Minibinder design against the phosphocarrier protein HPr

The target was HPr from Eubacteriales, a small protein that relays phosphate in bacterial sugar uptake. Its site was a mostly helical surface where nonpolar side chains lay among lysines and an arginine. The binder was a helical protein of 85 residues. Every structure and binding effect described here was predicted by computation, not measured.

Target sequence: MRQFDYVIKDPEGLHARPAGLLVQCAKECTSKISISTSQASADAKKLFKVMGLGVASGEKFTVTVEGKDEAVDSDKIRAFLEANL

Starting binder: SKYAKITKKQLKKLFSLITKGIPKKNKDEIAMFKFQLKEIDEIDDSDKDIVVNFSLLPQAKKMKKSKSKNAQKFVKLLNELVASQ

Predicted starting complex, target first:
């Protein structure tokens, strides 16, 4: 299991466009990936569950990656977040 | 944050207008919204209002000055739906 925190830098938060890109990135992974806030958790492969988290700009969430490819998949998700959010 | 109660049919219309309102040269952006349009049938009722607030209001601000007729139809429809709440 790999786990890391991320703070959203996008001034509009986790809105439709970056949420869609994140979900597409997660769907390329074989690992089980979840995104958790203090309020809720979502399967990162379910677009409208991710959008339903309502992550605002400057808000922290936790990514959890679990599977045989968890190291590679965790790095991929982190790199995506750093580049896009 | 403001919420708007909308039907899945109205949400599909909004995302369709966004897709048609994006310049055709921006193929990756169009593909992203087409992906999101396909995912709408899986929305839980608890997620719809957050989708409008976190996903569509920022997009409407971005498209407000667009010369595309479909972008202007999106902005108008979204504003009408929000105002009816």
């Amino acid at each position: 299991m790999r786990q890391f925190d991320y703070v959203i830098k996008d001034p509009e938060g986790l809105h439709a466009r970056p949420a869609g890109l994140l979900v597409q990135c997660a769907k390329e992974c074989t690992s089980k990936i979840s995104i958790s806030t203090s309020q809720a958790s979502a399967d990162a492969k379910k677009l409208f569950k991710v959008m339903g988290l309502g992550v605002a700009s400057g808000e922290k969430f936790t990514v959890t990656v679990e599977g045989k490819d968890e190291a590679v998949d965790s790095d991929k998700i982190r790199a995506f977040l750093e580049a896009n959010l | 944050s403001k919420y708007a109660k909308i039907t899945k049919k109205q949400l599909k219309k909004l995302f369709s207008l966004i897709t048609k309102g994006i310049p055709k040269k921006n193929k990756d952006e169009i593909a992203m919204f087409k992906f999101q349009l396909k995912e709408i049938d899986e929305i839980d009722d608890s997620d719809k209002d957050i989708v409008v607030n976190f996903s569509l209001l920022p997009q409407a601000k971005k498209m407000k000055k667009s010369k595309s007729k479909n972008a202007q139809k999106f902005v108008k429809l979204l504003n009408e739906l929000v105002a009816s709440q």

Each trial altered the working design, meaning the best one so far, and was compared with it. Changes were discarded unless noted as kept.

Trial 1. p.Glu39Asp/p.Ile43Val shortened two binder side chains. Glu39 had rested on target Leu47 and Phe48, and Ile43 on the same Phe48. With these changes, predicted binding appeared greatly diminished. No reliable pose emerged. The shorter residues may have fallen short of that nonpolar patch, though their effects could not be separated.

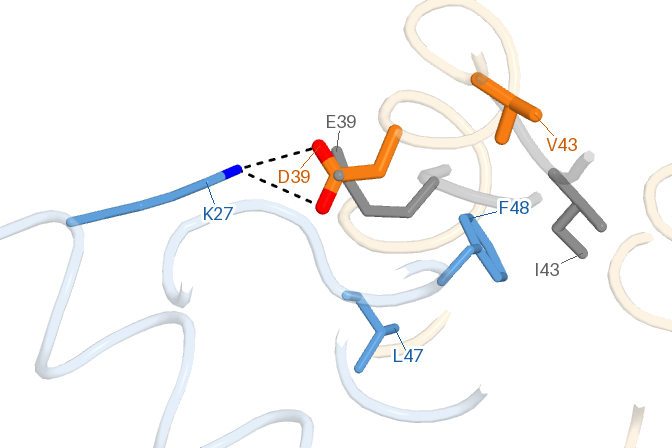
p.Glu39Asp/p.Ile43Val with target Lys27, Leu47 and Phe48; in close-ups, old side chains are gray, new ones orange and target residues blue. Dashes in these pictures mark polar contacts in a single prediction; the text follows the consensus of the predictions, so the two can differ.

Trial 2. p.Gln10Glu added a charge in the binder's first helix, where Gln10 had no lasting target contact. Predicted affinity turned out essentially unchanged. Glu10 also stayed clear of the target, which probably explained the tolerance.

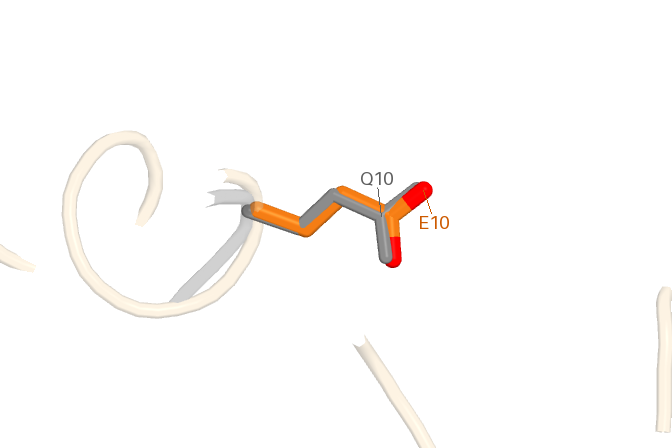
p.Gln10Glu, with the old binder laid onto the new pose and no target residue close enough to draw.

Trial 3. p.Met32Tyr replaced a second-helix methionine that had lain against target Gly20 and Leu21. The modelled complex showed severely impaired binding. Its geometry was uncertain, but a rigid ring plausibly fitted this helix face less well than a flexible chain.

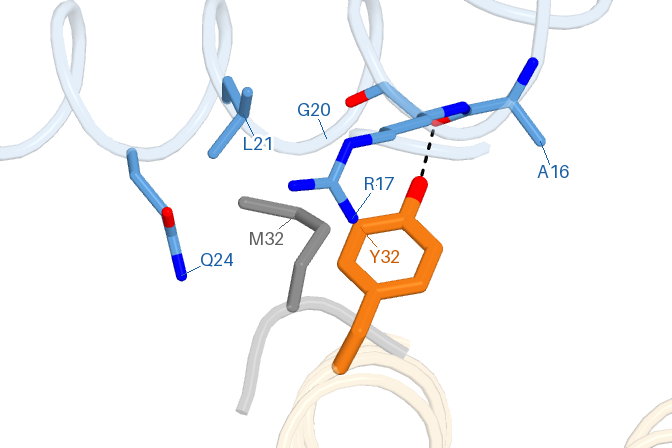
p.Met32Tyr with target Ala16, Arg17, Gly20, Leu21 and Gln24.

Trial 4. p.Met32Lys put a positive charge in place of that methionine beside target Gly20 and Leu21. Per the model, it lowered affinity sharply. The binder had no dependable placement. Lysine kept the flexibility, but its charge probably suited neither the nonpolar contact nor nearby target Arg17.

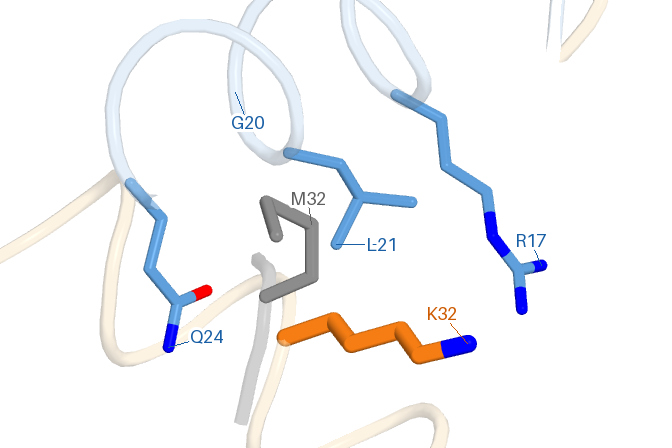
p.Met32Lys with target Arg17, Gly20, Leu21 and Gln24.

Trial 5. p.Asp44Leu/p.Pro58Gly altered a loop aspartate that had formed a salt bridge with target Lys49, and a third-helix proline that had touched target Glu12. Relative to the working design, the pair weakened the predicted association. The pose became unreliable. Either the missing charge or a looser backbone at glycine could have been responsible.

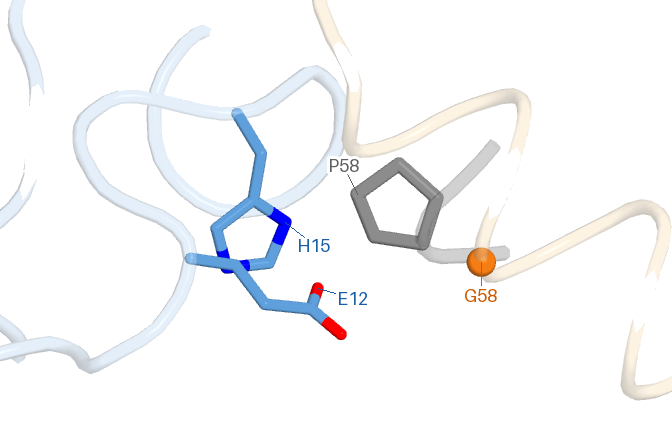
p.Pro58Gly with target Glu12 and His15.

Trial 6. p.Phe54Tyr/p.Pro58Val changed the binder's third helix, where Phe54 had met target Gly54 and Ala56, and Pro58 had met target Glu12. In their presence, modelled binding appeared diminished. No trustworthy complex was available to explain it. Both losing variants at position 58 also carried a second change, so proline's importance remained open.

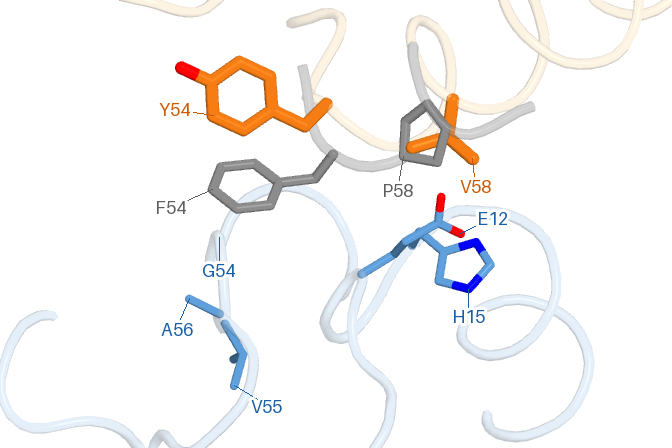
p.Phe54Tyr/p.Pro58Val with target Glu12, His15, Gly54, Val55 and Ala56.

Trial 7. p.Phe33Asp replaced a second-helix ring that had no stable contact with the target. Computed affinity turned out higher, and the change was kept. Asp33 made no stable contact either, but the binder shifted. Its Glu39 gained a hydrogen bond to the backbone of target Leu47, while its Gln36 lost one to the backbone of target Ala16. Binder Leu56 also replaced Phe54 against target Gly54. The benefit seemed indirect.

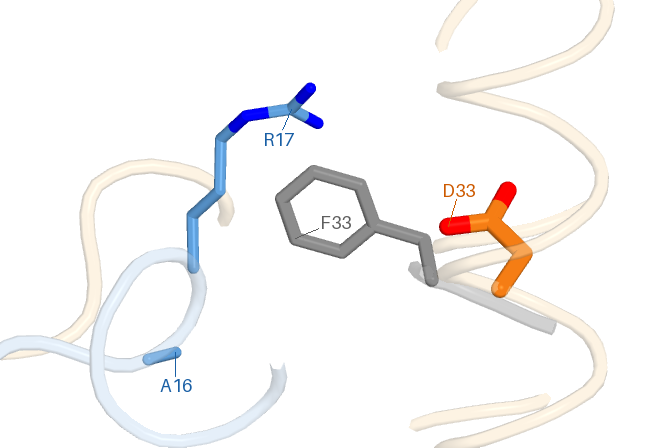
p.Phe33Asp with target Ala16 and Arg17.

Trial 8. p.Gly21Ala/p.Ile50Thr altered the binder's first and third helices at residues that had no persistent target contact in the working design. Afterwards the complex showed greatly improved predicted binding, and both changes were kept. The pose moved again, seating Thr50 against target Phe48, Met51 and Gly52. Binder Glu42 gained a salt bridge to target Lys46, while binder Asp44 and Ser46 formed a salt bridge and a hydrogen bond, respectively, with target Lys49. Binder Leu11 and Phe15 left target Phe48, and binder Leu56 left target Gly54. The smaller threonine may have allowed a closer approach, and Ala21, still out of contact, may have steadied its helix. Neither was tested alone.

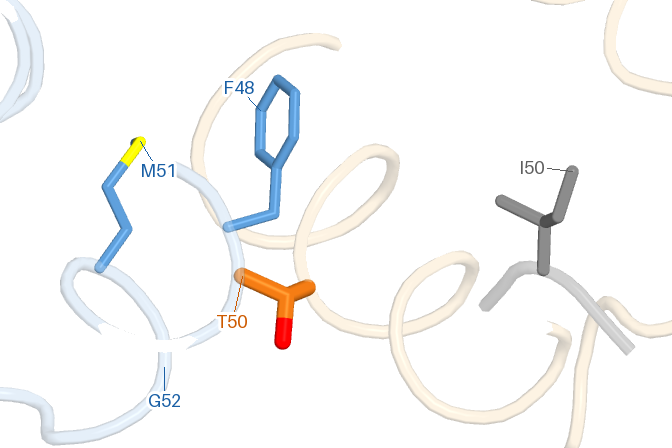
p.Ile50Thr with target Phe48, Met51 and Gly52, the old binder laid onto the new pose.

Trial 9. p.Ile40Met/p.Glu42Lys/p.Asp44Pro altered the end of the second helix and the following loop. Ile40 had touched target Phe48, Glu42 had paired with target Lys27 and Lys46, and Asp44 with target Lys49. Per the model, affinity fell steeply. Met40 still reached that ring, but Lys42 and Pro44 held no contacts. The hydrogen bonds from binder Glu39 and Ser46 also went, although Gln36 regained its own. Removing two acids and adding a positive charge probably suited this lysine-rich surface poorly.

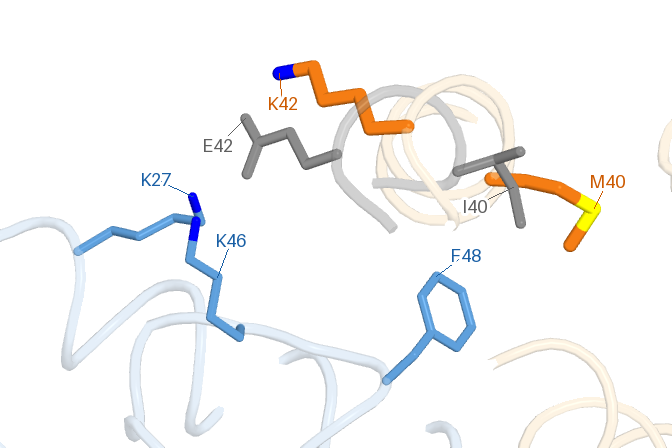
p.Ile40Met/p.Glu42Lys with target Lys27, Lys46 and Phe48.

Trial 10. p.Ile40Val/p.Asp47Thr replaced Ile40, which lay on target Phe48, and third-helix Asp47, which touched that ring and formed a salt bridge with target Lys49. Against the working design, the predicted association was much weaker. Val40 kept its contact, but Thr47 only grazed the lysine. The binder shifted, returning Leu11 and Phe15 to target Phe48 but losing the links from Asp44 and Ser46 to target Lys49, and from Glu42 to target Lys46. This suggested that Asp47 anchored a cluster of polar contacts.

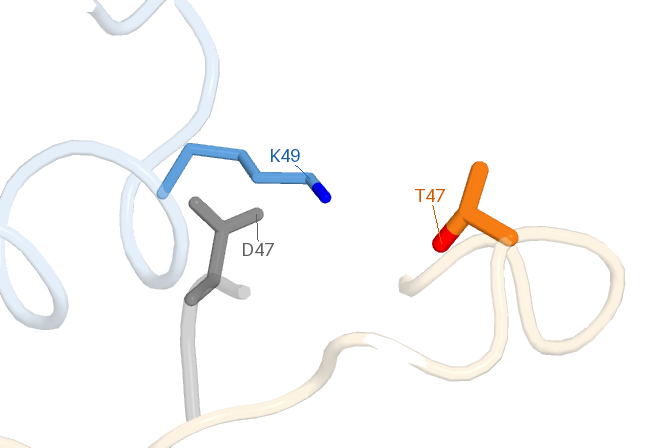
p.Asp47Thr with target Lys49, the old binder laid onto the new pose.

Trial 11. p.Asp33Phe/p.Ile40Val/p.Glu42Gln restored the starting residue at 33, where aspartate had no regular target contact. Ile40 had rested on target Phe48, and Glu42 had bridged to target Lys27 and Lys46. With all three changes, predicted binding appeared enhanced, and they were kept. Phe33 stayed out of contact, while Val40 and Gln42 only brushed the former partners. Binder Phe15 reached target Phe48, and binder Met32 moved from target Gly20 and Leu21 to Ala16 and Arg17. This repacking may have helped, but no single change could be credited. Valine's acceptance here pointed further to the loss of Asp47 in trial 10.

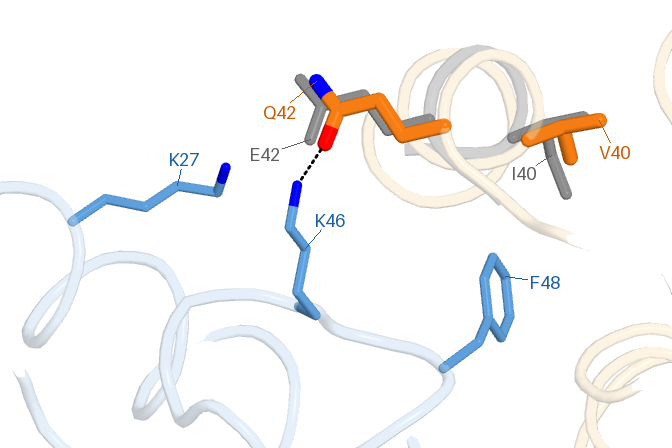
p.Ile40Val/p.Glu42Gln with target Lys27, Lys46 and Phe48.

Trial 12. p.Met32Tyr/p.Gln36Lys/p.Val51Phe changed three interface residues. Met32 had contacted target Ala16 and Arg17, Gln36 target Leu47 and Phe48, and Val51 also target Phe48. Predicted affinity turned out far lower. No convincing pose remained. Tyr32 had already fared badly alone, so little could be concluded about the other two.

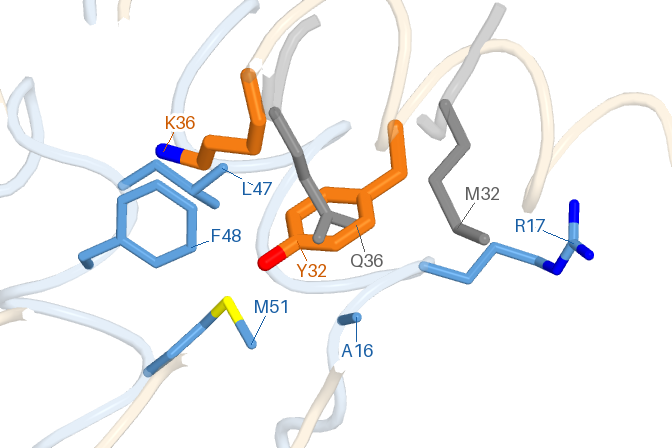
p.Met32Tyr/p.Gln36Lys with target Ala16, Arg17, Leu47, Phe48 and Met51, the variant laid onto the earlier pose.

Trial 13. p.Phe15Tyr/p.Glu39Pro replaced two binder residues touching target Phe48. Glu39 also formed a salt bridge with target Lys27, and both packed against target Leu47 and hydrogen-bonded to its backbone. The computed complex showed heavily impaired binding. The binder's position was unresolved. Proline could supply neither polar interaction and may have distorted the second helix, while the tyrosine's share was unknown.

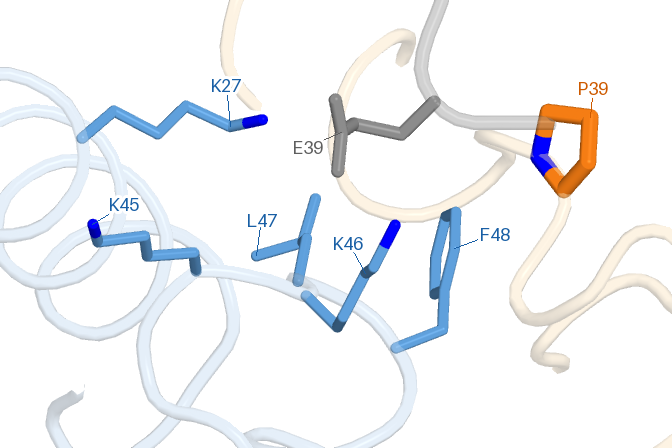
p.Glu39Pro with target Lys27, Lys45, Lys46, Leu47 and Phe48, the variant laid onto the earlier pose.

Trial 14. p.Phe35Tyr added a hydroxyl to a second-helix ring nestled among target Gly20, Val23, Gln24, Lys27 and Leu47. According to the model, it lowered affinity. Tyr35 hydrogen-bonded to target Lys27 but no longer packed against Val23. Binder Glu39 lost its backbone hydrogen bond, and binder Phe15 and Phe54 lost contact with target Phe48 and Gly52, respectively. The new bond apparently did not repay the disturbed fit.

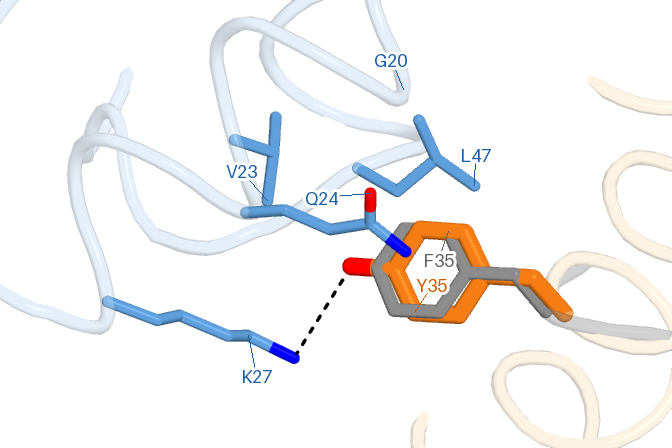
p.Phe35Tyr with target Gly20, Val23, Gln24, Lys27 and Leu47.

Trial 15. p.Phe54His put a smaller, more polar ring where the binder had covered target Met51, Gly52 and Gly54. Relative to the working design, it did not appreciably alter the predicted association. His54 only skimmed target Met51, and binder Asp47 stopped packing on target Phe48. These contacts presumably contributed little.

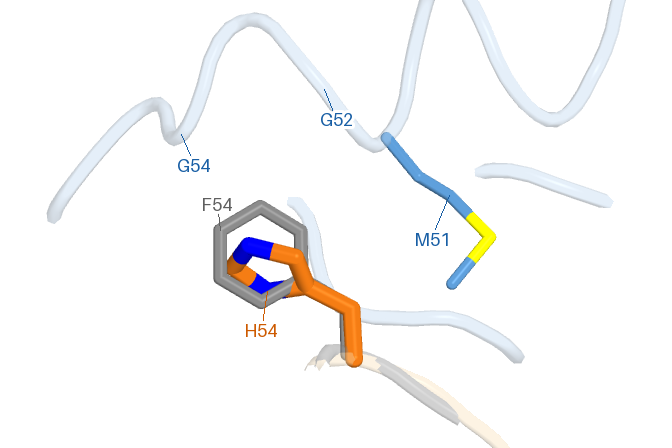
p.Phe54His with target Met51, Gly52 and Gly54.

Trial 16. p.Met32Lys/p.Asp47Gln replaced Met32, which lay against target Ala16 and Arg17, and Asp47, which touched target Phe48 and paired with Lys49. In their presence, modelled binding appeared much diminished. Lys32 touched only the like-charged arginine, and Gln47 touched the lysine without a salt bridge. Binder Asp44 and Ser46 again lost target Lys49, and binder Phe15 left target Phe48. Both changes echoed earlier losses, so both may have contributed.

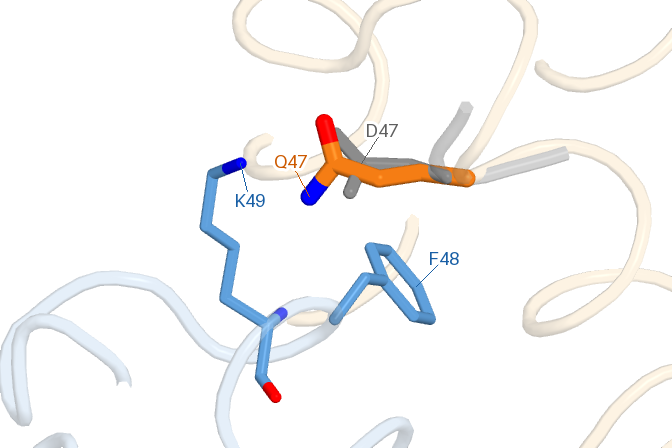
p.Asp47Gln with target Phe48 and Lys49.

Trial 17. p.Glu39Trp/p.Gln42Tyr/p.Ile43Leu replaced Glu39, with its bonds to target Lys27 and the Leu47 backbone, Gln42, which grazed target Lys27 and Lys46, and Ile43, which met target Phe48. Computed affinity turned out far lower. Trp39 lay across all four of those target residues but made neither bond. Tyr42 had no lasting contact, and Leu43 stayed on the target's ring, which binder Phe15 and Gln36 left. Binder Phe35 also lost target Lys27. Added bulk seemed a poor substitute for glutamate's polar interactions.

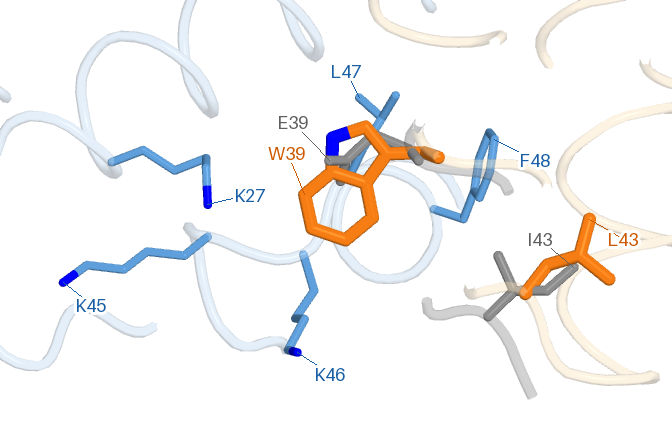
p.Glu39Trp/p.Ile43Leu with target Lys27, Lys45, Lys46, Leu47 and Phe48.

The best design came from trial 11 and differed from the start by p.Gly21Ala/p.Ile40Val/p.Glu42Gln/p.Ile50Thr. Its predicted binding was far stronger, and its interface was modelled with confidence.

Final binder: SKYAKITKKQLKKLFSLITKAIPKKNKDEIAMFKFQLKEVDQIDDSDKDTVVNFSLLPQAKKMKKSKSKNAQKFVKLLNELVASQ

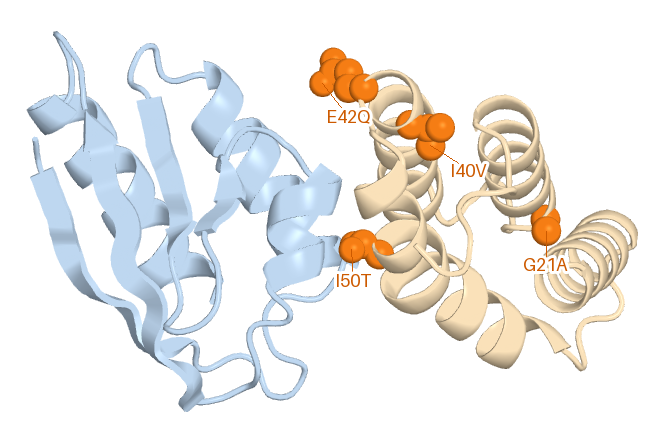
The final complex, with the target pale blue, the binder pale orange and side chains differing from the start as orange spheres.

The predictions favored a binder that surrounded target Phe48, here with Phe15, Gln36, Glu39, Ile43, Asp47, Thr50 and Val51. Along the target helix bearing Arg17 and Val23, they favored flexible, uncharged methionine at binder position 32 and a plain phenyl ring at 35. They also favored matching the target's lysines: binder Glu39 reached Lys27 while bonding to the target's Leu47 backbone, and binder Asp44, Ser46 and Asp47 gathered around Lys49.

Binder positions 10, 33, 42 and 54 allowed some latitude. The predictions disfavored tyrosine or lysine at 32 and a hydroxyl on the ring at 35. Every variant that replaced Glu39, Asp44 or Asp47 also fared worse, always alongside other changes, so the evidence leaned toward keeping those acids without isolating any of them.